Interviewer: The target is an HTH araC/xylS-type domain-containing protein from a Verrucomicrobiota bacterium, possibly just one domain of it: MFKKATGISFIDYLSRARVEKSQTLLLNPNSRISEAAFASGFHSMTNFNRAFRRIVGRSPTQFRELLPKLRRSGRNGQ

The starting binder is a nanobody: QVQLVESGGGLVQAGGSLRLSCAASGYTSSIYLMGWFRQAPGKEREGVAAMILRTDFPLYADSVKGRFTISRDKGKNTVYLQMDSLKPEDTATYYCAALLNSDIFTDDFHWGQGTQVTVSS

Predicted structure:
Amino acid sequence: MFKKATGISFIDYLSRARVEKSQTLLLNPNSRISEAAFASGFHSMTNFNRAFRRIVGRSPTQFRELLPKLRRSGRNGQ
Amino acid sequence: QVQLVESGGGLVQAGGSLRLSCAASGYTSSIYLMGWFRQAPGKEREGVAAMILRTDFPLYADSVKGRFTISRDKGKNTVYLQMDSLKPEDTATYYCAALLNSDIFTDDFHWGQGTQVTVSS
């Protein structure tokens, strides 16, 4: 019997911390997704995209596409 | 189907506080995001705050940052909106909203019935 799987492996813990940071960086509409991935500590877009989808439940692109709907531009023409 | 029930609205003076609650029931394991929108008479419905449930990641409209806080109970499908430093401009009907995982390409929200928040000067 292997040890119980309730603990997070070192690699999974690191991936979660990096994805959490990337969500914050992706709030900036002027940032590129690749720049957010690298600034978060990923060295591969393949690994970033896979980890982001697994942890967040949407791709980085899909996450970004949701933000305008939640922010609704309510410019008061002043 | 998911059902959303809001509570906690009311009348409050400017500078006051209110706490909204939204309880989800039904097929809740499919909920990706829960949050709050508001609509004042004659205005478009606008997003206020939302939370991605898988990561507890909060999102806020610029107009409420620093004044409103979204939170959730662990292990429950209930989200809260703590509204502090309320202004007359915050007067609106507040709707709980949920986005399901299955709605990923349509972004079709499921809506609660709404609760009125009125902020008097």

Where do they meet?

Designer: On a largely helical target surface, where V56, F63, L66 and L70 offer hydrophobic contact and R58 and K69 carry positive charge. All three binder CDRs take part, along with the framework. Numbering runs sequentially along each chain, with no antibody scheme. The structures and binding changes here are computed predictions, unconfirmed by measurement.

Interviewer: Binder I52, in CDR2, rests against target F63. Where does I52L stand relative to the starting design?

Designer: Behind it, by prediction, so the start remains our baseline. The variant has no reliable pose to inspect, but leucine branches farther from the backbone and may fit less well.

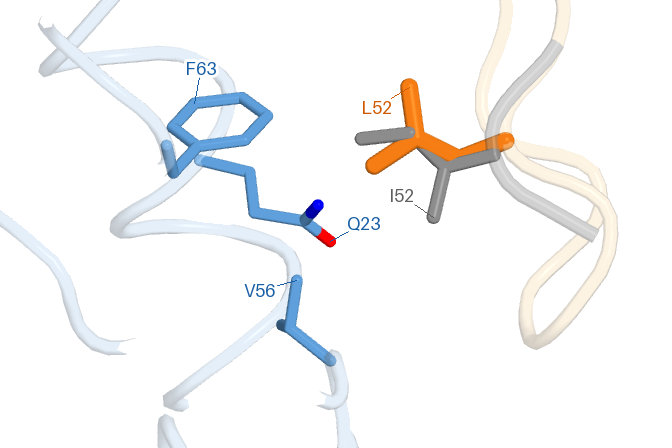
I52L near target Q23, V56 and F63, with the old side chain gray, the new one orange and target residues blue. Dashes in these pictures mark polar contacts in a single prediction; the text follows the consensus of the predictions, so the two can differ.

Interviewer: In CDR1, binder Y32 touches target G57, R58 and L66. Is Y32F beneficial, detrimental or neutral?

Designer: Beneficial in the model, and it becomes the baseline. F32 keeps target R58 and L66 and trades G57 for V56. Binder F37 and T55 gain packing against target S73 and Q23 respectively, while binder R54 loses target G57. Dropping the hydroxyl probably lets the ring settle against a nonpolar patch.

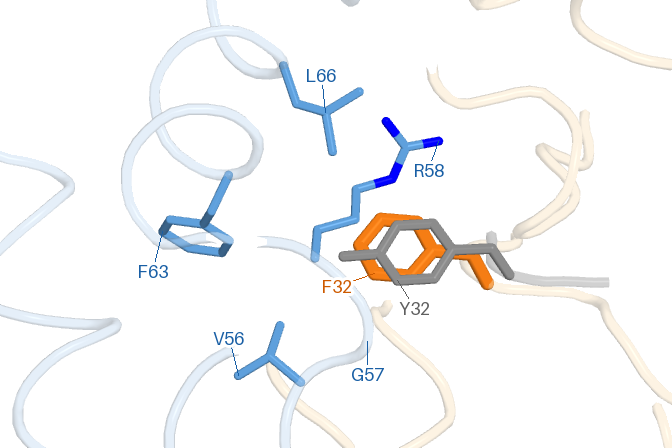
Y32F with target V56, G57, R58, F63 and L66.

Interviewer: Binder F105, in CDR3, has no lasting contact with the target. What happens to binding with F105E?

Designer: It likely stays put, and the substitution isn't kept. Glutamate makes no lasting contact either, though binder I104 picks up target Q62. Position 105 seems to lie outside the interface.

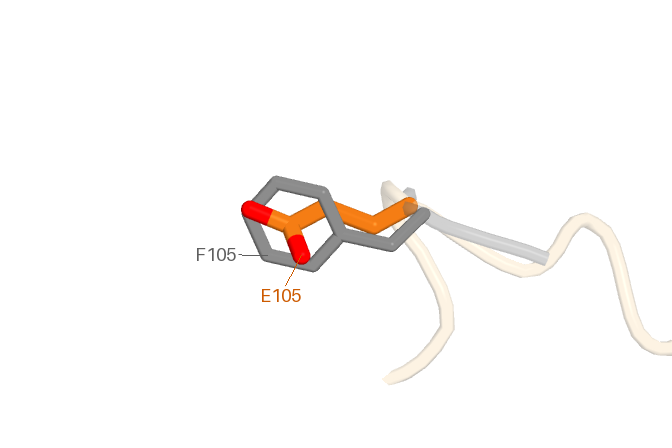
F105E, with no target residue near enough to be drawn.

Interviewer: With Y32F in place, binder I52 still touches target F63. Where does I52L stand on this background?

Designer: It is predicted to fall behind the baseline. Leucine touches target F63 and L66, binder L59 shifts from target L67 to L66, and binder R45 gains a backbone hydrogen bond with target R75. But binder F32 loses target V56. Leucine's shape may unsettle the neighboring packing.

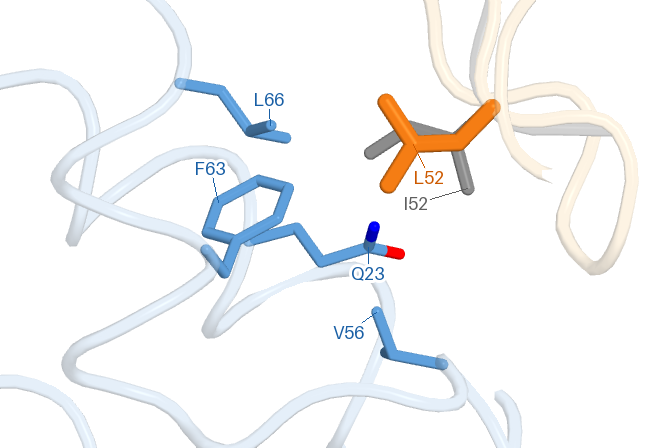
I52L with target Q23, V56, F63 and L66.

Interviewer: Binder F57, in CDR2, lies against target Q23, T24, L27 and F63. How would you label F57G?

Designer: Strongly detrimental, as computed. No dependable pose emerges. Glycine removes the whole ring, presumably leaving that surface uncovered and the loop more flexible.

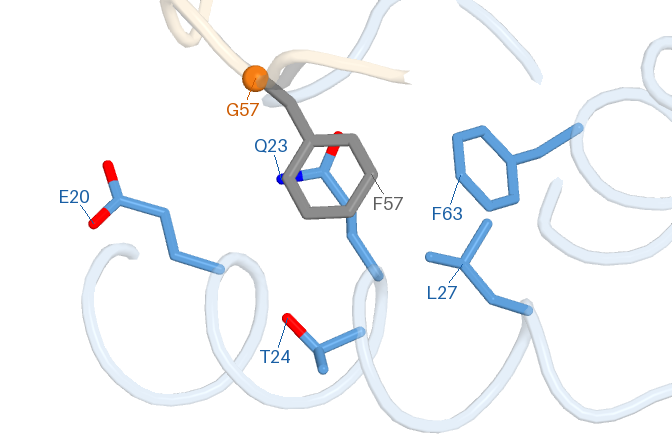
F57G laid onto the earlier design's pose, with target E20, Q23, T24, L27 and F63.

Interviewer: Binder R54, also in CDR2, hydrogen-bonds to the backbone of the target's own R54 and I55. What does R54F do to binding?

Designer: It likely goes down sharply, and the binder's placement becomes uncertain. Arginine can donate hydrogen bonds to backbone carbonyls near the end of a helix. A phenyl ring cannot, which may explain the loss.

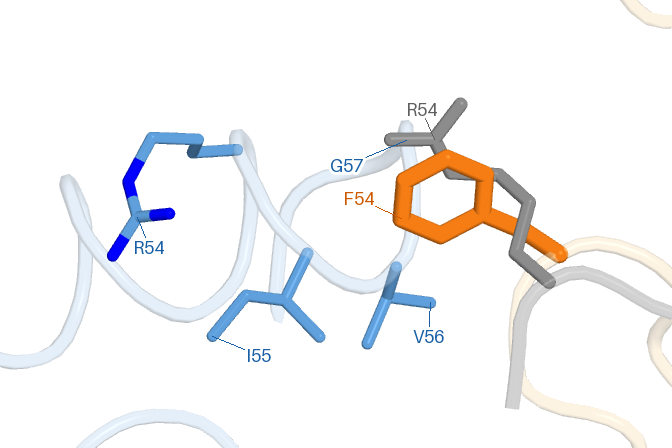
R54F with target R54, I55, V56 and G57.

Interviewer: Back to binder F57 and its contacts with target Q23, T24, L27 and F63. Where does F57K stand?

Designer: Far behind the baseline in the prediction, with no trustworthy pose. Lysine is long but has no flat face, and its charge is probably unwelcome beside target L27 and F63.

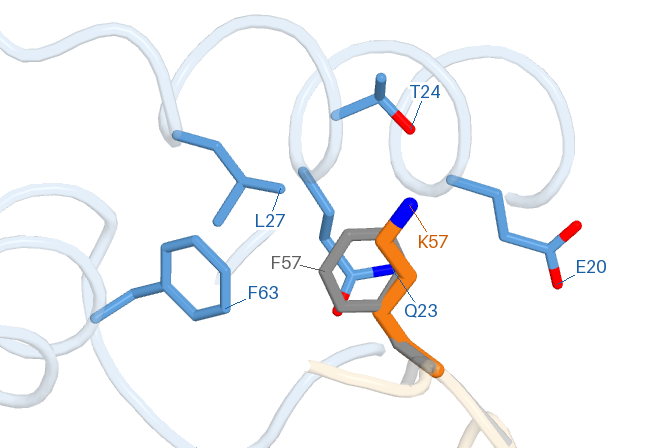
F57K laid onto the earlier design's pose, with target E20, Q23, T24, L27 and F63.

Interviewer: And F57Y, against those same target residues: beneficial, detrimental or neutral?

Designer: Predicted to be strongly detrimental, again without a settled pose. The ring survives, so being aromatic isn't enough. The hydroxyl may lack room or a hydrogen-bond partner.

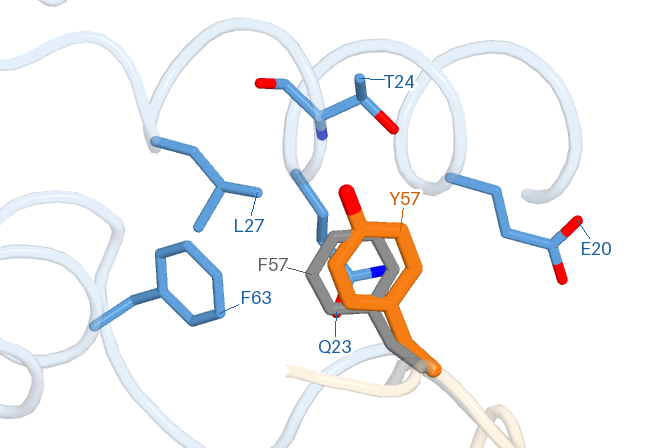
F57Y laid onto the earlier design's pose, with target E20, Q23, T24, L27 and F63.

Interviewer: Binder L99, in CDR3, only grazes target R58 and L66. What happens with L99K?

Designer: Binding likely drops steeply, and the model can't place the binder reliably. Such light contacts don't explain so large a loss. Lysine might repel target R58 or disturb the shape of CDR3.

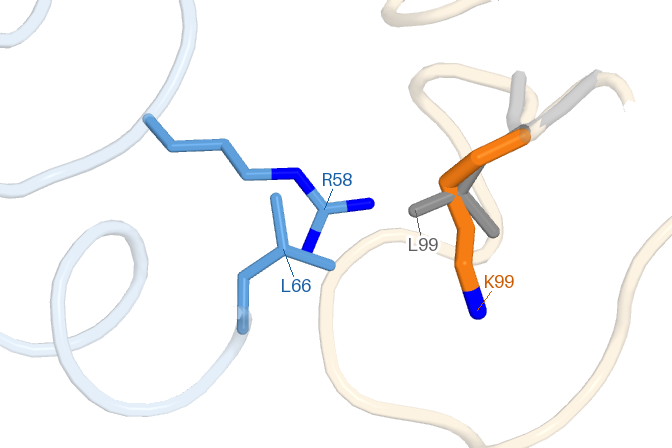
L99K laid onto the earlier design's pose, with target R58 and L66.

Interviewer: Binder F109, farther along CDR3, sits against target L70 and S73. Where does F109E stand?

Designer: Far behind, by prediction, with no clear docking arrangement. Unlike F105, this ring covers a hydrophobic target residue, and burying a carboxylate there is probably costly.

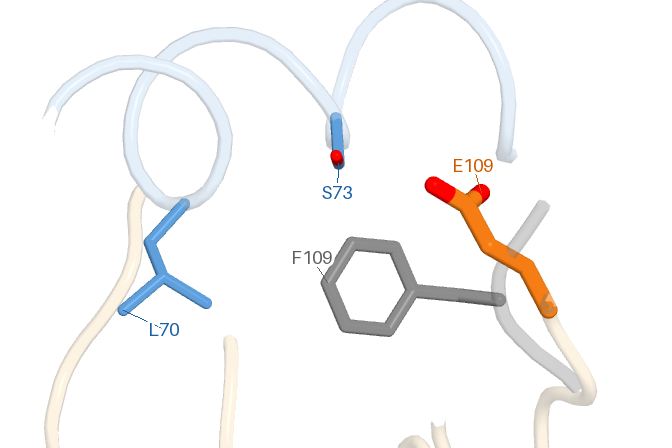
F109E laid onto the earlier design's pose, with target L70 and S73.

Interviewer: Binder D107, in CDR3, forms salt bridges with target R58 and K69 and also packs against that lysine. Which label fits D107K?

Designer: Strongly detrimental in the model, which finds no convincing pose. Reversing the charge presumably turns attraction to both residues into repulsion.

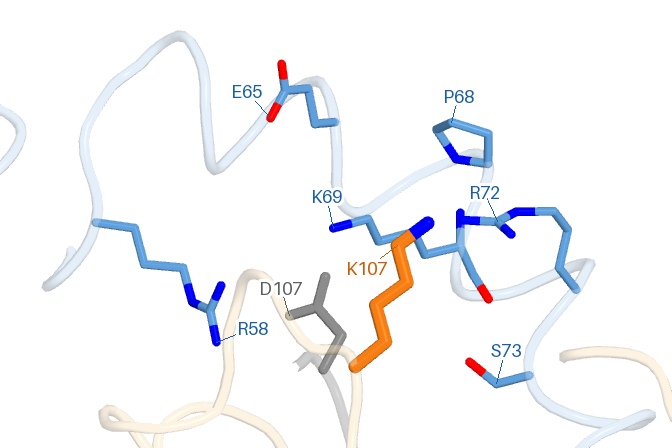
D107K laid onto the earlier design's pose, with target R58, E65, P68, K69, R72 and S73.

Interviewer: Binder F32 touches target V56, R58 and L66. What happens to binding with F32L?

Designer: It likely falls a long way, and the pose is unresolved. Leucine is hydrophobic too, so the ring's size and flatness probably matter here.

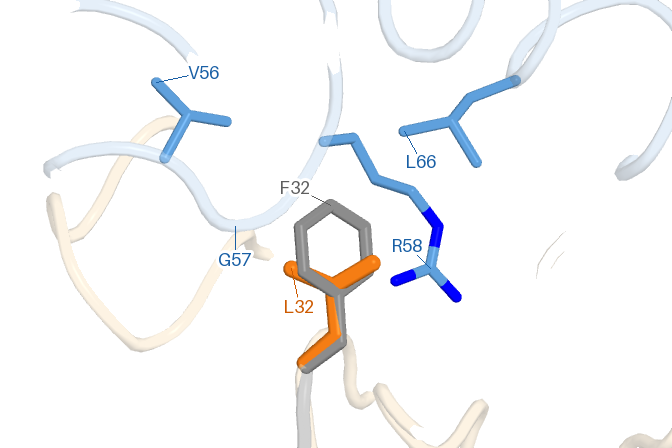
F32L with target V56, G57, R58 and L66.

Interviewer: Binder L59, in CDR2, contacts target L67. Where does L59I stand?

Designer: Far ahead in the prediction, making Y32F/L59I the baseline. Isoleucine contacts target L27 and L70 instead, and binder A50 gains contact with target L70. Since the two side chains are isomers, shape is the likely cause: branching near the backbone may seat isoleucine better between those leucines.

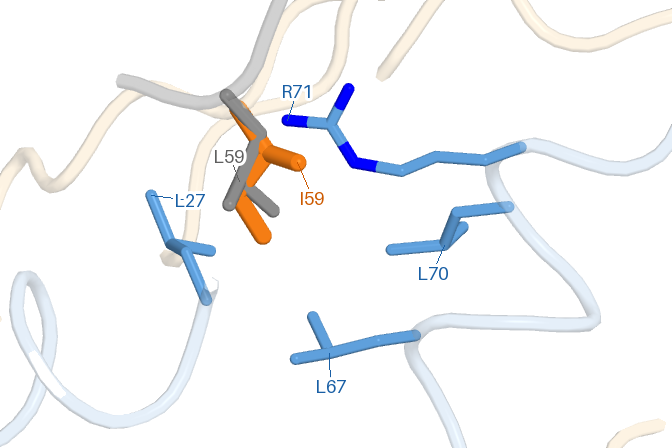
L59I with target L27, L67, L70 and R71.

Interviewer: On this baseline, binder F32 rests on target V56 and R58. How would you label F32R?

Designer: Strongly detrimental, as modelled, with no credible pose. Arginine gives up the ring and brings positive charge beside target R58, and both probably hurt.

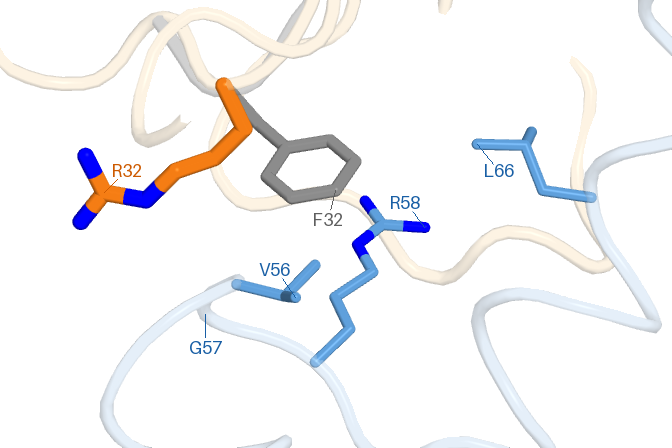
F32R laid onto the earlier design's pose, with target V56, G57, R58 and L66.

Interviewer: Binder D107 still pairs with target R58 and K69. What does D107N do to binding?

Designer: It likely goes down a great deal. Asparagine still packs against target K69, but both salt bridges vanish. It is nearly aspartate's size, which points to the negative charge as the important feature.

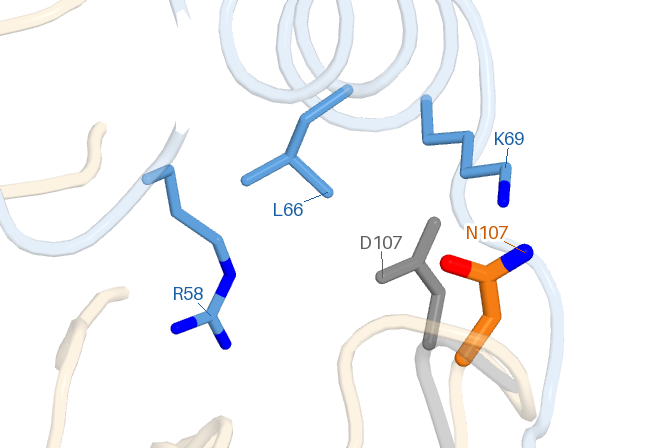
D107N with target R58, L66 and K69.

Interviewer: Binder I52 now touches target V56 as well as F63. Where does I52Q stand?

Designer: Far behind the baseline, as computed, and its placement is doubtful. A polar amide is probably a poor match for those two nonpolar side chains.

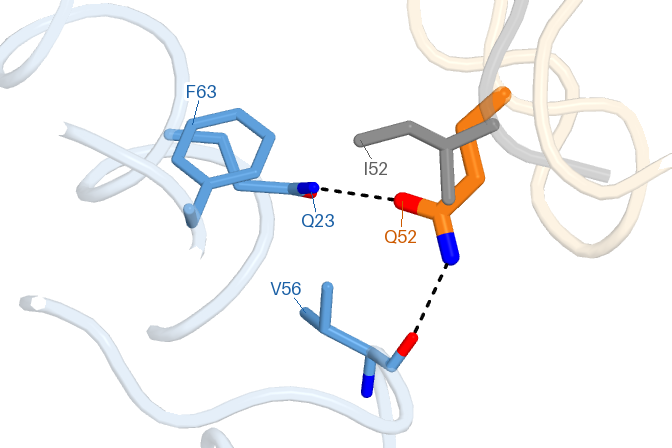
I52Q with target Q23, V56 and F63.

Interviewer: And I52K, beside the same target V56 and F63: which label?

Designer: Strongly detrimental, by prediction, with no firm pose. Burying a charge there is likely expensive. Given that leucine also falls short, this spot seems to need both isoleucine's hydrophobicity and its shape.

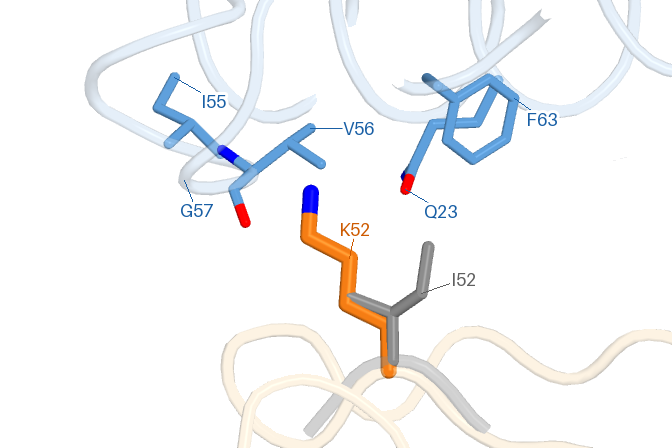
I52K laid onto the earlier design's pose, with target Q23, I55, V56, G57 and F63.

Interviewer: Which design is best overall?

Designer: Y32F/L59I, predicted to bind far better than the start, with moderate confidence in its interface. Its sequence is: QVQLVESGGGLVQAGGSLRLSCAASGYTSSIFLMGWFRQAPGKEREGVAAMILRTDFPIYADSVKGRFTISRDKGKNTVYLQMDSLKPEDTATYYCAALLNSDIFTDDFHWGQGTQVTVSS

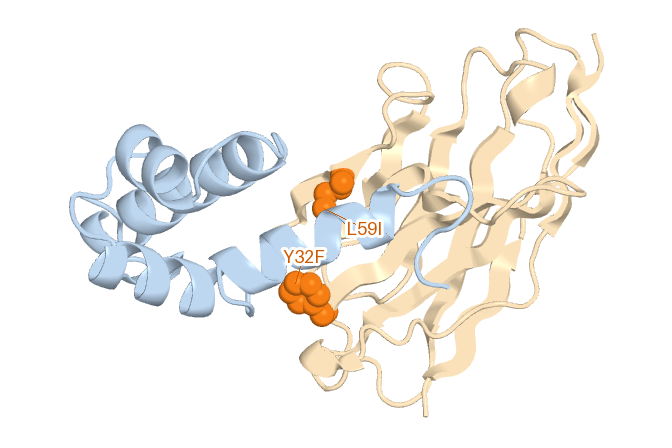
The final complex, with the target pale blue, the binder pale orange and side chains that differ from the start as orange spheres.

Interviewer: So what does this target want from a binder?

Designer: The predictions favor closely fitted hydrophobic side chains. That means phenylalanine at binder 32 against target V56 and R58, and at binder 57 against target Q23, T24, L27 and F63. It means isoleucine at binder 52 against target V56 and F63, and at binder 59 against target L27 and L70. Binder L99 and F109 are worth keeping over target L66 and L70.

They also favor two polar anchors: binder R54 donating hydrogen bonds to the target backbone, and a negative charge at binder 107 between target R58 and K69.

Avoid charged or polar groups in the hydrophobic contacts, positive charge near target R58, and assuming that similar residues are interchangeable. Binder 105 tolerates glutamate, but within the interface a single hydroxyl or a shifted branch changes the predicted binding.